Swapping residues in a nanobody against ribosomal protein bS20

The target is small ribosomal subunit protein bS20 from Chloroflexota: MPSIRSARVSNRRMLRNRSIRRSIRTYRTNAQRAFETGSLDESRTAASLVTRVLDKAARKGVIHPNKAARLKSRIAKKLNSIVS

The starting nanobody, numbered sequentially along its chain, is: QVQLQESGGGLVQAGGSLRLSCAASGNITSNMVMGWYRQAPGKERELVAGINGGGRADYADSVKGRFTISRDNAKNTVYLQMNSLKPEDTAVYYCAVWRVPRDPDGPIYRYWGQGTQVTVSS

This is the structural model for those sequences.
């Protein structure tokens, strides 16, 4: 059976990962709202913040790098559909 | 499903004014943004101004203080008042409408008018 130390590490990782996943959802929702304003500056800023949090989440192993790449591609495509 | 028709373009001397109109037909909802883009010869199309259903407007830096966007939701019409026009403002102006789905996984849908020519002579 796993050690008490192993169980504590697993629990802390789970809580951190949940927090980071919640943060991803928040940034993606904020970007969607920014795209609704018709403001290019707000849209670029929001898309940049999503990209940053996705890169962080992939580095920490919270999401698979392929999922991060897919979501980054989607947000970039949305931004491009507004700028041109 | 959405059709857009621009009007009000033309030839004007520098310092002059024009008012563009864009009438939308079809299913325009309050979560749609209406706006104006422009494309000068040999240049990429750029967003000039946008206005959401609640009336919040935003502008490209190059036109702030000179252009005003407004929206009449009852007529499904968006206007662009262009004052203090410069030769650099010469372009085809396109009306656009875009819808941003509530689902953050959903794409942005954008609809275009045919364009109206604005020519500003010095």
């Amino acid at each position: 059976m796993p050690s008490i130390r192993s169980a504590r590490v697993s629990n802390r990782r789970m809580l951190r990962n949940r927090s980071i996943r919640r943060s991803i959802r928040t940034y993606r929702t904020n970007a969607q709202r920014a795209f609704e304003t018709g403001s290019l500056d707000e849209s670029r800023t929001a898309a940049s913040l999503v990209t940053r949090v996705l890169d962080k989440a992939a580095r920490k192993g919270v999401i698979h790098p392929n999922k991060a790449a897919r979501l980054k591609s989607r947000i970039a495509k949305k931004l491009n559909s507004i700028v041109s | 499903q959405v059709q857009l028709q621009e009007s009000g373009g033309g030839l004007v001397q520098a310092g002059g004014s024009l008012r563009l109109s864009c009438a939308a037909s079809g299913n325009i909802t309050s979560n749609m943004v209406m706006g104006w883009y422009r494309q000068a010869p040999g240049k990429e199309r750029e967003l000039v101004a946008g206005i959401n259903g609640g009336g919040r407007a935003d502008y490209a830096d190059s036109v702030k203080g000179r252009f005003t966007i407004s929206r009449d939701n009852a007529k499904n019409t968006v206007y662009l008042q262009m004052n203090s026009l410069k030769p650099e403002d010469t372009a085809v102006y396109y009306c656009a409408v875009w819808r941003v789905p509530r689902d953050p996984d959903g794409p942005i849908y954008r609809y275009w008018g045919q364009g109206t020519q604005v020519t500003v002579s010095s």

Plausible as they may be, all the structures and binding effects here are predictions, not measurements.

With D to K at position 58 and W to T at position 98, the nanobody's predicted affinity falls below that of the baseline, the best design so far. In CDR2, D58 hydrogen-bonds to target S39, while in CDR3, W98 bonds to the backbone of target F35. Lysine may be too long for the first role and threonine too short for the second, though the candidate cannot be placed reliably.

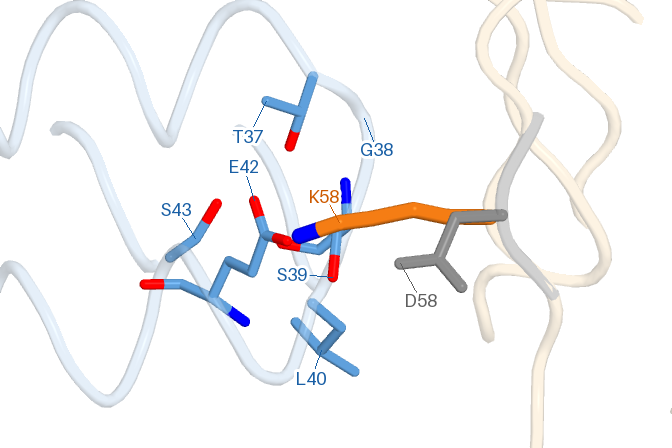
D to K at position 58, overlaid on the earlier pose near target T37, G38 and S39, with the old side chain gray, the new one orange and target residues blue. Each close-up shows one of several predicted models, with close polar atoms joined by dashes; a bond that most other predictions lack is treated as absent in the text.

The next candidate carries P to V at position 104 and R to S at position 110, both in CDR3, and predicted binding deteriorates. P104 rests against target R28, and R110 hydrogen-bonds to the backbone of target S81. The new geometry is uncertain, but serine probably cannot reach as far as arginine.

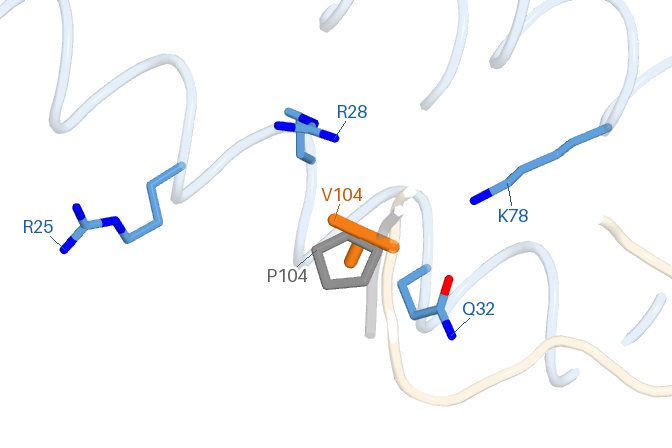
P to V at position 104, with target R25, R28, Q32 and K78.

Together, P to L at position 101, P to R at position 104 and R to N at position 110 make for a worse binder in the prediction. The backbone of P101 bonds to target Q32, and that of P104 to target R28 and K78. Removing both prolines could loosen the loop, although no dependable structure shows this.

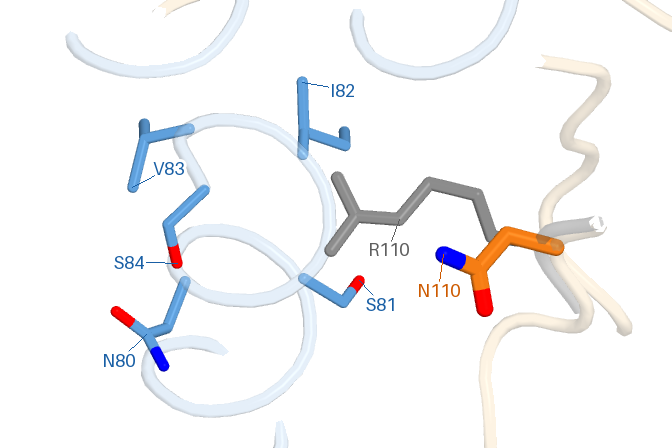
R to N at position 110, overlaid on the earlier pose near target S81, I82 and S84.

The computed outcome for N to S at position 52, R to K at position 56 and I to F at position 108 is a loss. The two CDR2 residues only graze target E36 and T37, whereas I108 nestles against target F35, K78 and I82. A rigid ring may fit poorly there, but the candidate's placement is unresolved.

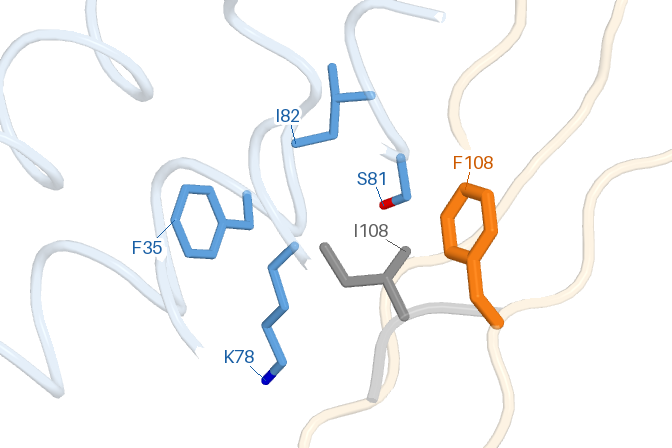
I to F at position 108, with target F35, K78, S81 and I82.

There is reason to expect that D to F at position 58, V to G at position 100 and R to Q at position 110 make binding weaker. No clear arrangement emerges. Still, phenylalanine cannot reproduce the side-chain hydrogen bond from D58 to target S39, and glycine removes the carbons that V100 lays against target Q32, F35 and E36.

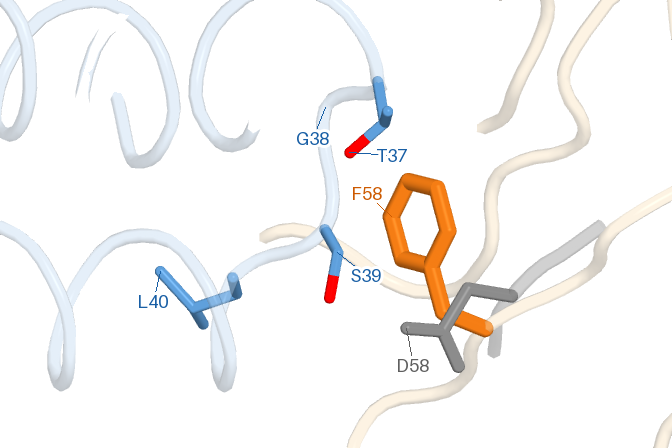
D to F at position 58, with target T37, G38, S39 and L40.

When V to I at position 100, P to S at position 101 and G to R at position 106 are introduced, predicted binding is essentially unchanged, and the baseline stays. Isoleucine resembles valine, and P101 and G106 bond to target Q32 and K78 through their backbones, which other residues could also do. That might explain the tolerance, though the new contacts are uncertain.

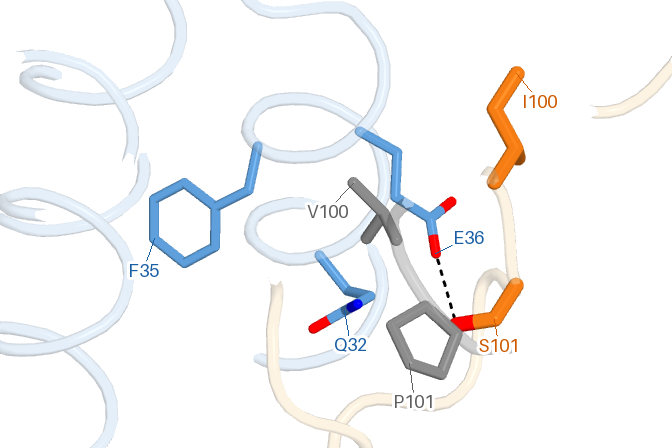
V to I at position 100 and P to S at position 101, with target Q32, F35 and E36.

With V to T at position 100, D to E at position 103 and R to Y at position 110, modelled affinity drops. Threonine brings a hydroxyl to the contact with target F35, glutamate lengthens a residue whose backbone bonds to target Q32, and tyrosine removes the positive charge beside target S81. Without a trustworthy structure, no single swap can be blamed.

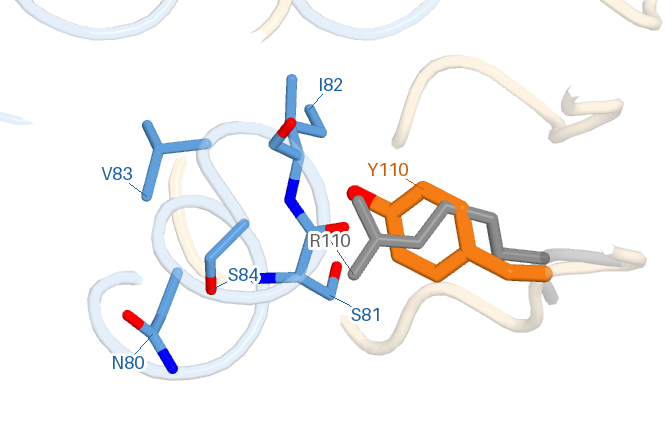
R to Y at position 110, overlaid on the earlier pose near target S81, I82 and S84.

For D to P at position 103, D to N at position 105 and R to A at position 110, predicted binding worsens. D105 forms salt bridges with target R28 and R74, which neutral asparagine cannot keep, and alanine has no side-chain donor for target S81. These are plausible costs, though the model does not settle on a binding geometry.

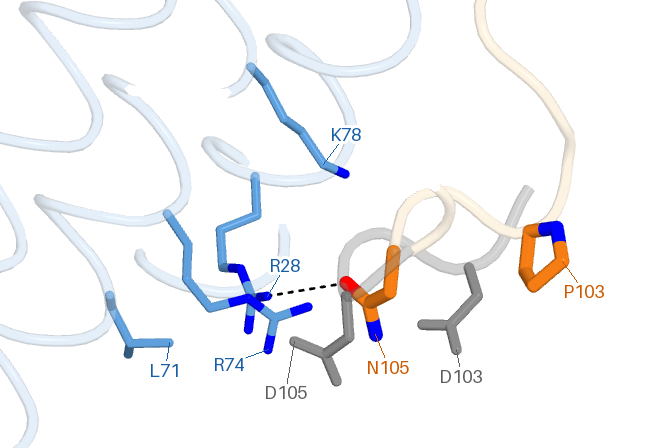
D to N at position 105 and D to P at position 103, with target R28, L71, R74 and K78.

The combination of V to L at position 33, P to L at position 104 and I to P at position 108 is predicted to make a poorer binder. V33, in CDR1, touches target E36, and P104 touches target R28. The new contacts are unknown, but proline at 108 could bend the loop and reduce its hold on target F35 and I82.

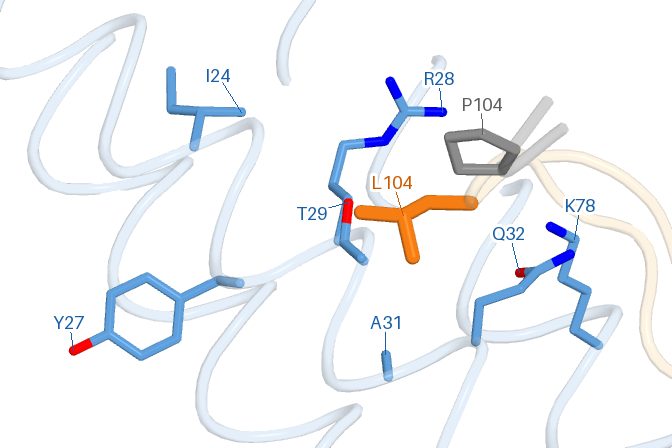
P to L at position 104, overlaid on the earlier pose near target R28, A31, Q32 and K78.

Against the baseline, V to Q at position 33, V to A at position 100 and G to W at position 106 amount to a predicted loss. Glutamine adds polarity beside target E36, alanine offers target F35 less surface, and tryptophan may crowd the backbone bond to target K78. This candidate also lacks a reliable fit to check those ideas against.

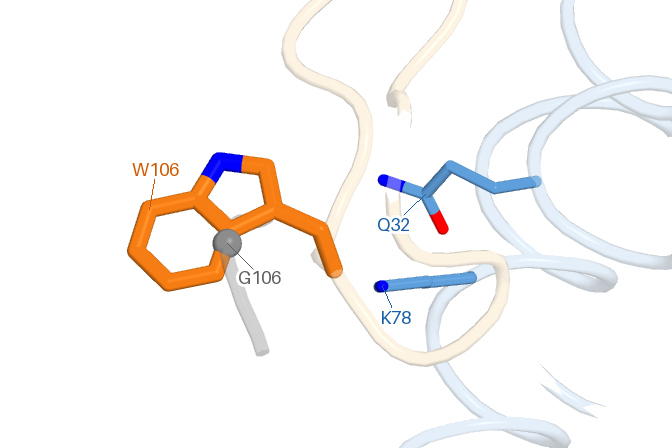
G to W at position 106, overlaid on the earlier pose near target Q32 and K78.

V to L at position 100 and R to E at position 110 are expected to weaken binding. Leucine changes the shape presented to target F35, and glutamate reverses the charge beside target S81. Its placement is doubtful, but a carboxylate cannot donate a hydrogen bond to a backbone carbonyl as arginine can.

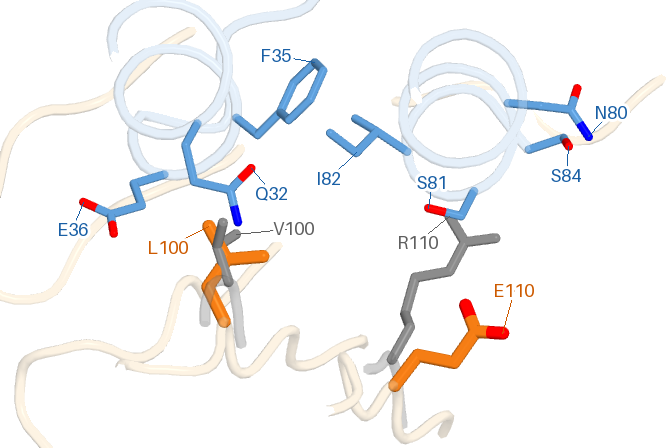
V to L at position 100 and R to E at position 110, overlaid on the earlier pose near target F35, E36 and S81.

When D to N at position 58 and R to K at position 110 are introduced, predicted binding improves greatly, and this candidate becomes the baseline. In place of the bond to target S39, N58 bonds to the backbone of target T37 and lies against G38 and S39. K110 keeps the bond to the backbone of target S81. Nanobody P104 also gains contact with target Q32, and framework W112 with target S84.

Asparagine can donate hydrogen bonds and removes a negative charge near the target's acidic D41 and E42, while lysine remains a long, positive donor. Either swap, or both, could account for the gain.

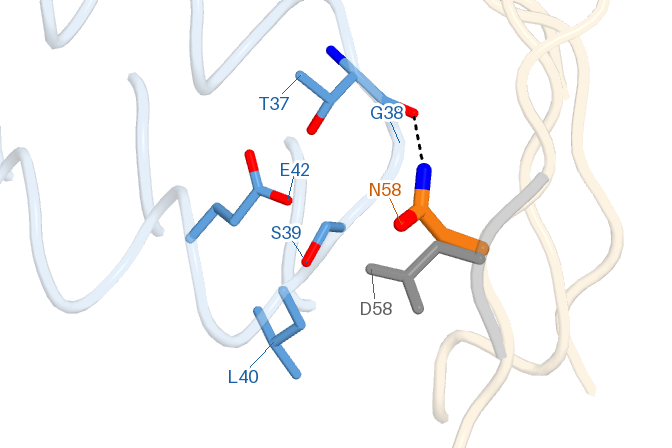
D to N at position 58, with target T37, G38, S39, L40 and E42.

With R to Y at position 56, D to E at position 103 and D to Q at position 105, predicted affinity falls sharply. In the new baseline, R56 forms a salt bridge with target E42, and D105 still pairs with target R28 and R74. The candidate gives up both charges, perhaps with nothing in return, though it cannot be positioned with confidence.

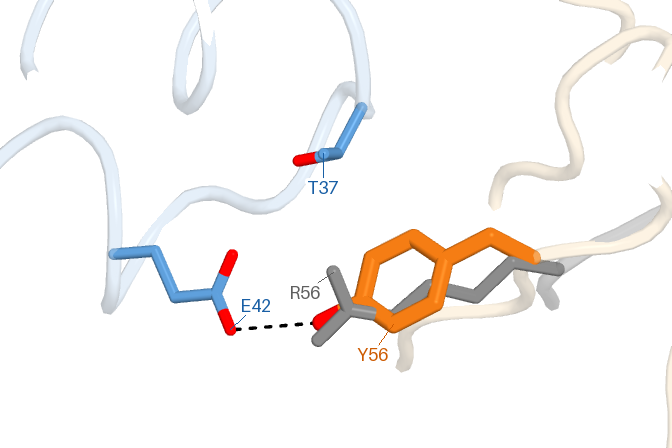
R to Y at position 56, with target T37 and E42.

For M to W at position 34, W to Y at position 98 and P to L at position 104, modelled binding improves, and all three swaps are carried forward. Neither residue at 34 makes lasting contact with the target. Y98 keeps the bond to the backbone of target F35 and the contact with I82, but leaves G38. L104 retains proline's contacts with target R28, Q32 and K78 and adds a backbone bond to R28, while nanobody N52 settles against target T37.

Leucine may let the loop sit more snugly. However, it also appeared in an earlier candidate that lost ground, so its value probably depends on the accompanying residues.

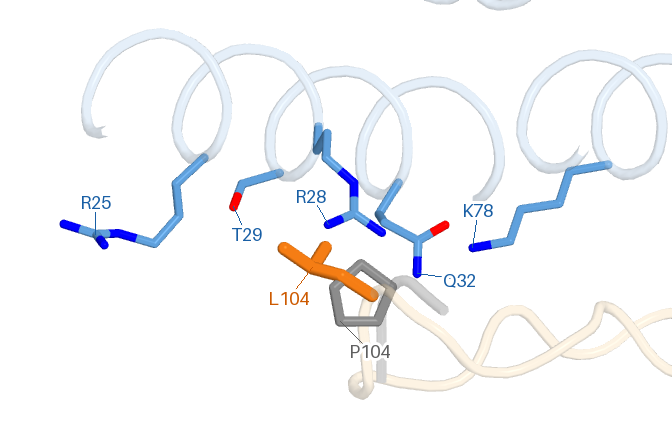
P to L at position 104, with target R25, R28, T29, Q32 and K78.

N to T at position 58, D to H at position 103 and L to P at position 104 together make for a worse predicted binder. T58 bonds to the backbone of target G38 instead of T37. H103 loses the backbone bond to target Q32 that D103 makes in this baseline, and restoring proline loses the one to target R28. A looser grip by CDR3 is a likely contributor.

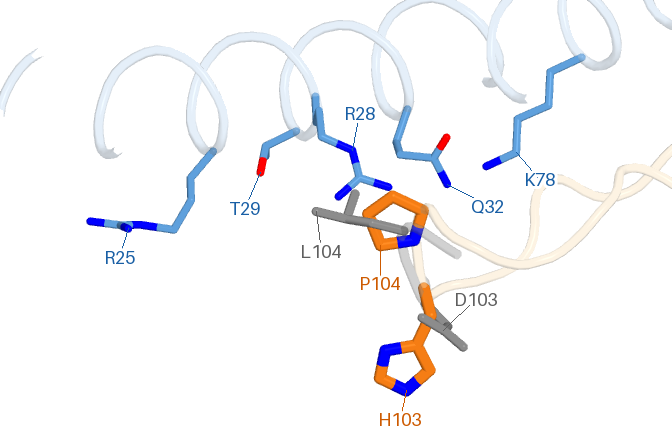
L to P at position 104 and D to H at position 103, with target R28, Q32 and K78.

The predicted outcome for V to I at position 100, R to K at position 102 and L to R at position 104 is a loss. I100 slips away from target Q32, and nanobody D103 loses its bond to that residue, which position 102 only brushes before and after. R104 gains a hydrogen bond to target T29 but loses the backbone bond to R28. Its positive charge may also sit uneasily between target R28 and K78.

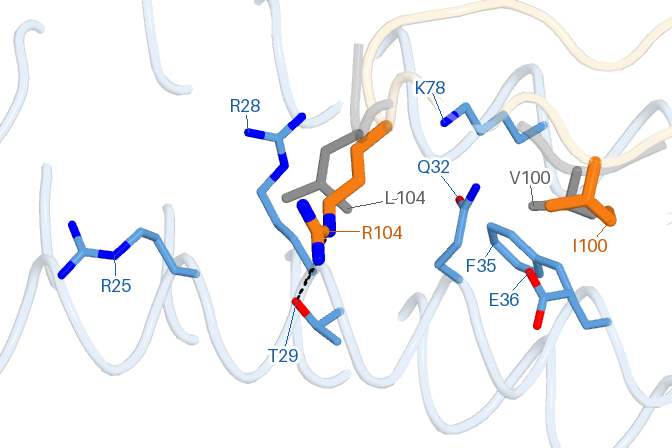
L to R at position 104 and V to I at position 100, with target R28, T29, Q32, F35 and K78.

There is reason to expect that V to T at position 33, Y to F at position 98 and L to H at position 104 make binding much weaker. T33 gains a bond to the backbone of target E36, but F98 lacks the hydroxyl to bond with target F35. H104 loses the contact with target Q32 and the backbone bond to R28. Elsewhere, nanobody Y37, N58 and D103 lose contacts with target I82, G38 and Q32, respectively, suggesting that the whole interface loosens.

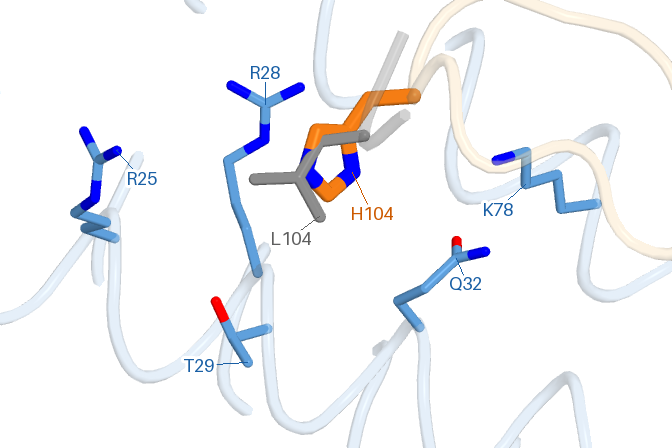
L to H at position 104, with target R25, R28, T29, Q32 and K78.

When N to F at position 58, Y to K at position 98 and V to I at position 100 are introduced, predicted binding is greatly weakened. Phenylalanine cannot keep the bond from N58 to target T37, and lysine puts a charge where a ring meets hydrophobic target I82. No credible structure confirms either explanation, though the isoleucine swap was tolerated in one earlier combination.

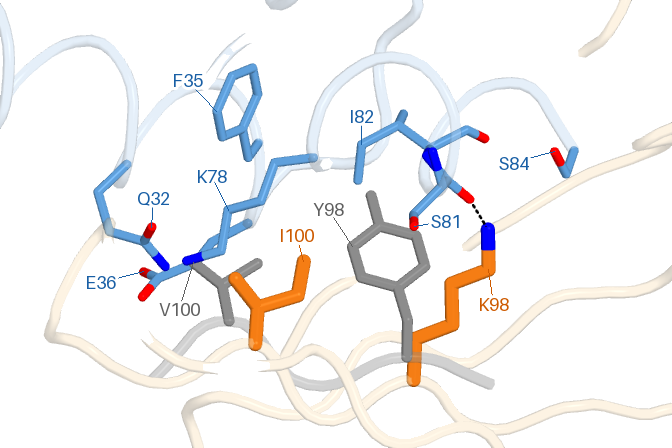
V to I at position 100 and Y to K at position 98, with target Q32, F35, E36 and I82.

With V to T at position 33, R to N at position 56 and D to F at position 105, predicted affinity rises, and the candidate becomes the baseline. T33 has no stable target contact, and N56 gives up the salt bridge to target E42. F105 trades aspartate's salt bridges for a nest formed by target R28, V50, L71, R74 and I75. Nanobody L104 gains contact with target A31 and D103 a backbone bond to target K78. N58 shifts its bond from target T37 to G38, and Y98 loses its bond to target F35.

Burying the ring against hydrophobic residues and the arginines' long stems probably outweighs the losses, though the swap is never tested alone. Asparagine and glutamine at 105 removed the same charge without offering such a surface.

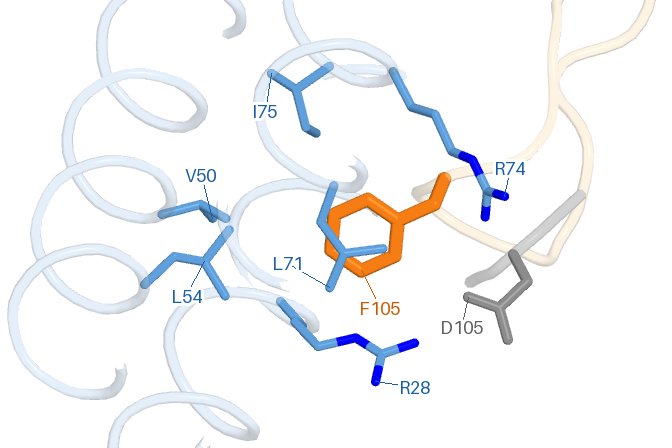
D to F at position 105, with target R28, V50, L54, L71, R74 and I75.

The best design overall carries T33, W34, N56, N58, Y98, L104, F105 and K110. It has a confidently modelled interface and is predicted to bind far better than the start: QVQLQESGGGLVQAGGSLRLSCAASGNITSNMTWGWYRQAPGKERELVAGINGGGNANYADSVKGRFTISRDNAKNTVYLQMNSLKPEDTAVYYCAVYRVPRDLFGPIYKYWGQGTQVTVSS

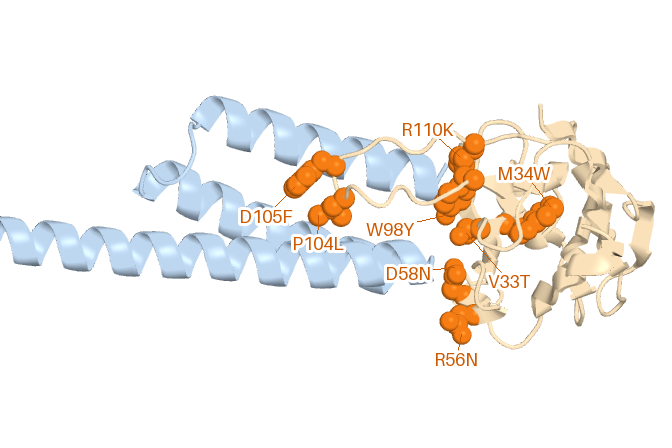
The final complex, with the target pale blue, the nanobody pale orange and side chains that differ from the start as orange spheres.

The predictions favor a binder that covers this target's hydrophobic patches with CDR3. That means an aromatic ring at nanobody position 105 against target V50, L71 and I75, with leucine at 104 against target A31 and F35. Valine at 100 and isoleucine at 108 extend the cover to target E36 and I82, while the loop's backbone bonds to target Q32 and K78.

Around that core, the predictions favor asparagine at nanobody position 58 for the target's G38 and S39 loop, tyrosine at 98, and a long, positive donor such as lysine at 110 for the backbone of target S81 and S84. Framework Y37, L47 and W112 support the target's end, from I82 to S84.

They disfavor large side chains at 58, neutral or acidic ones at 110, smaller ones at 100, arginine or histidine at 104, and neutral polar replacements at 105. Since every candidate combines swaps, these preferences are inferences and may depend on the neighbouring residues.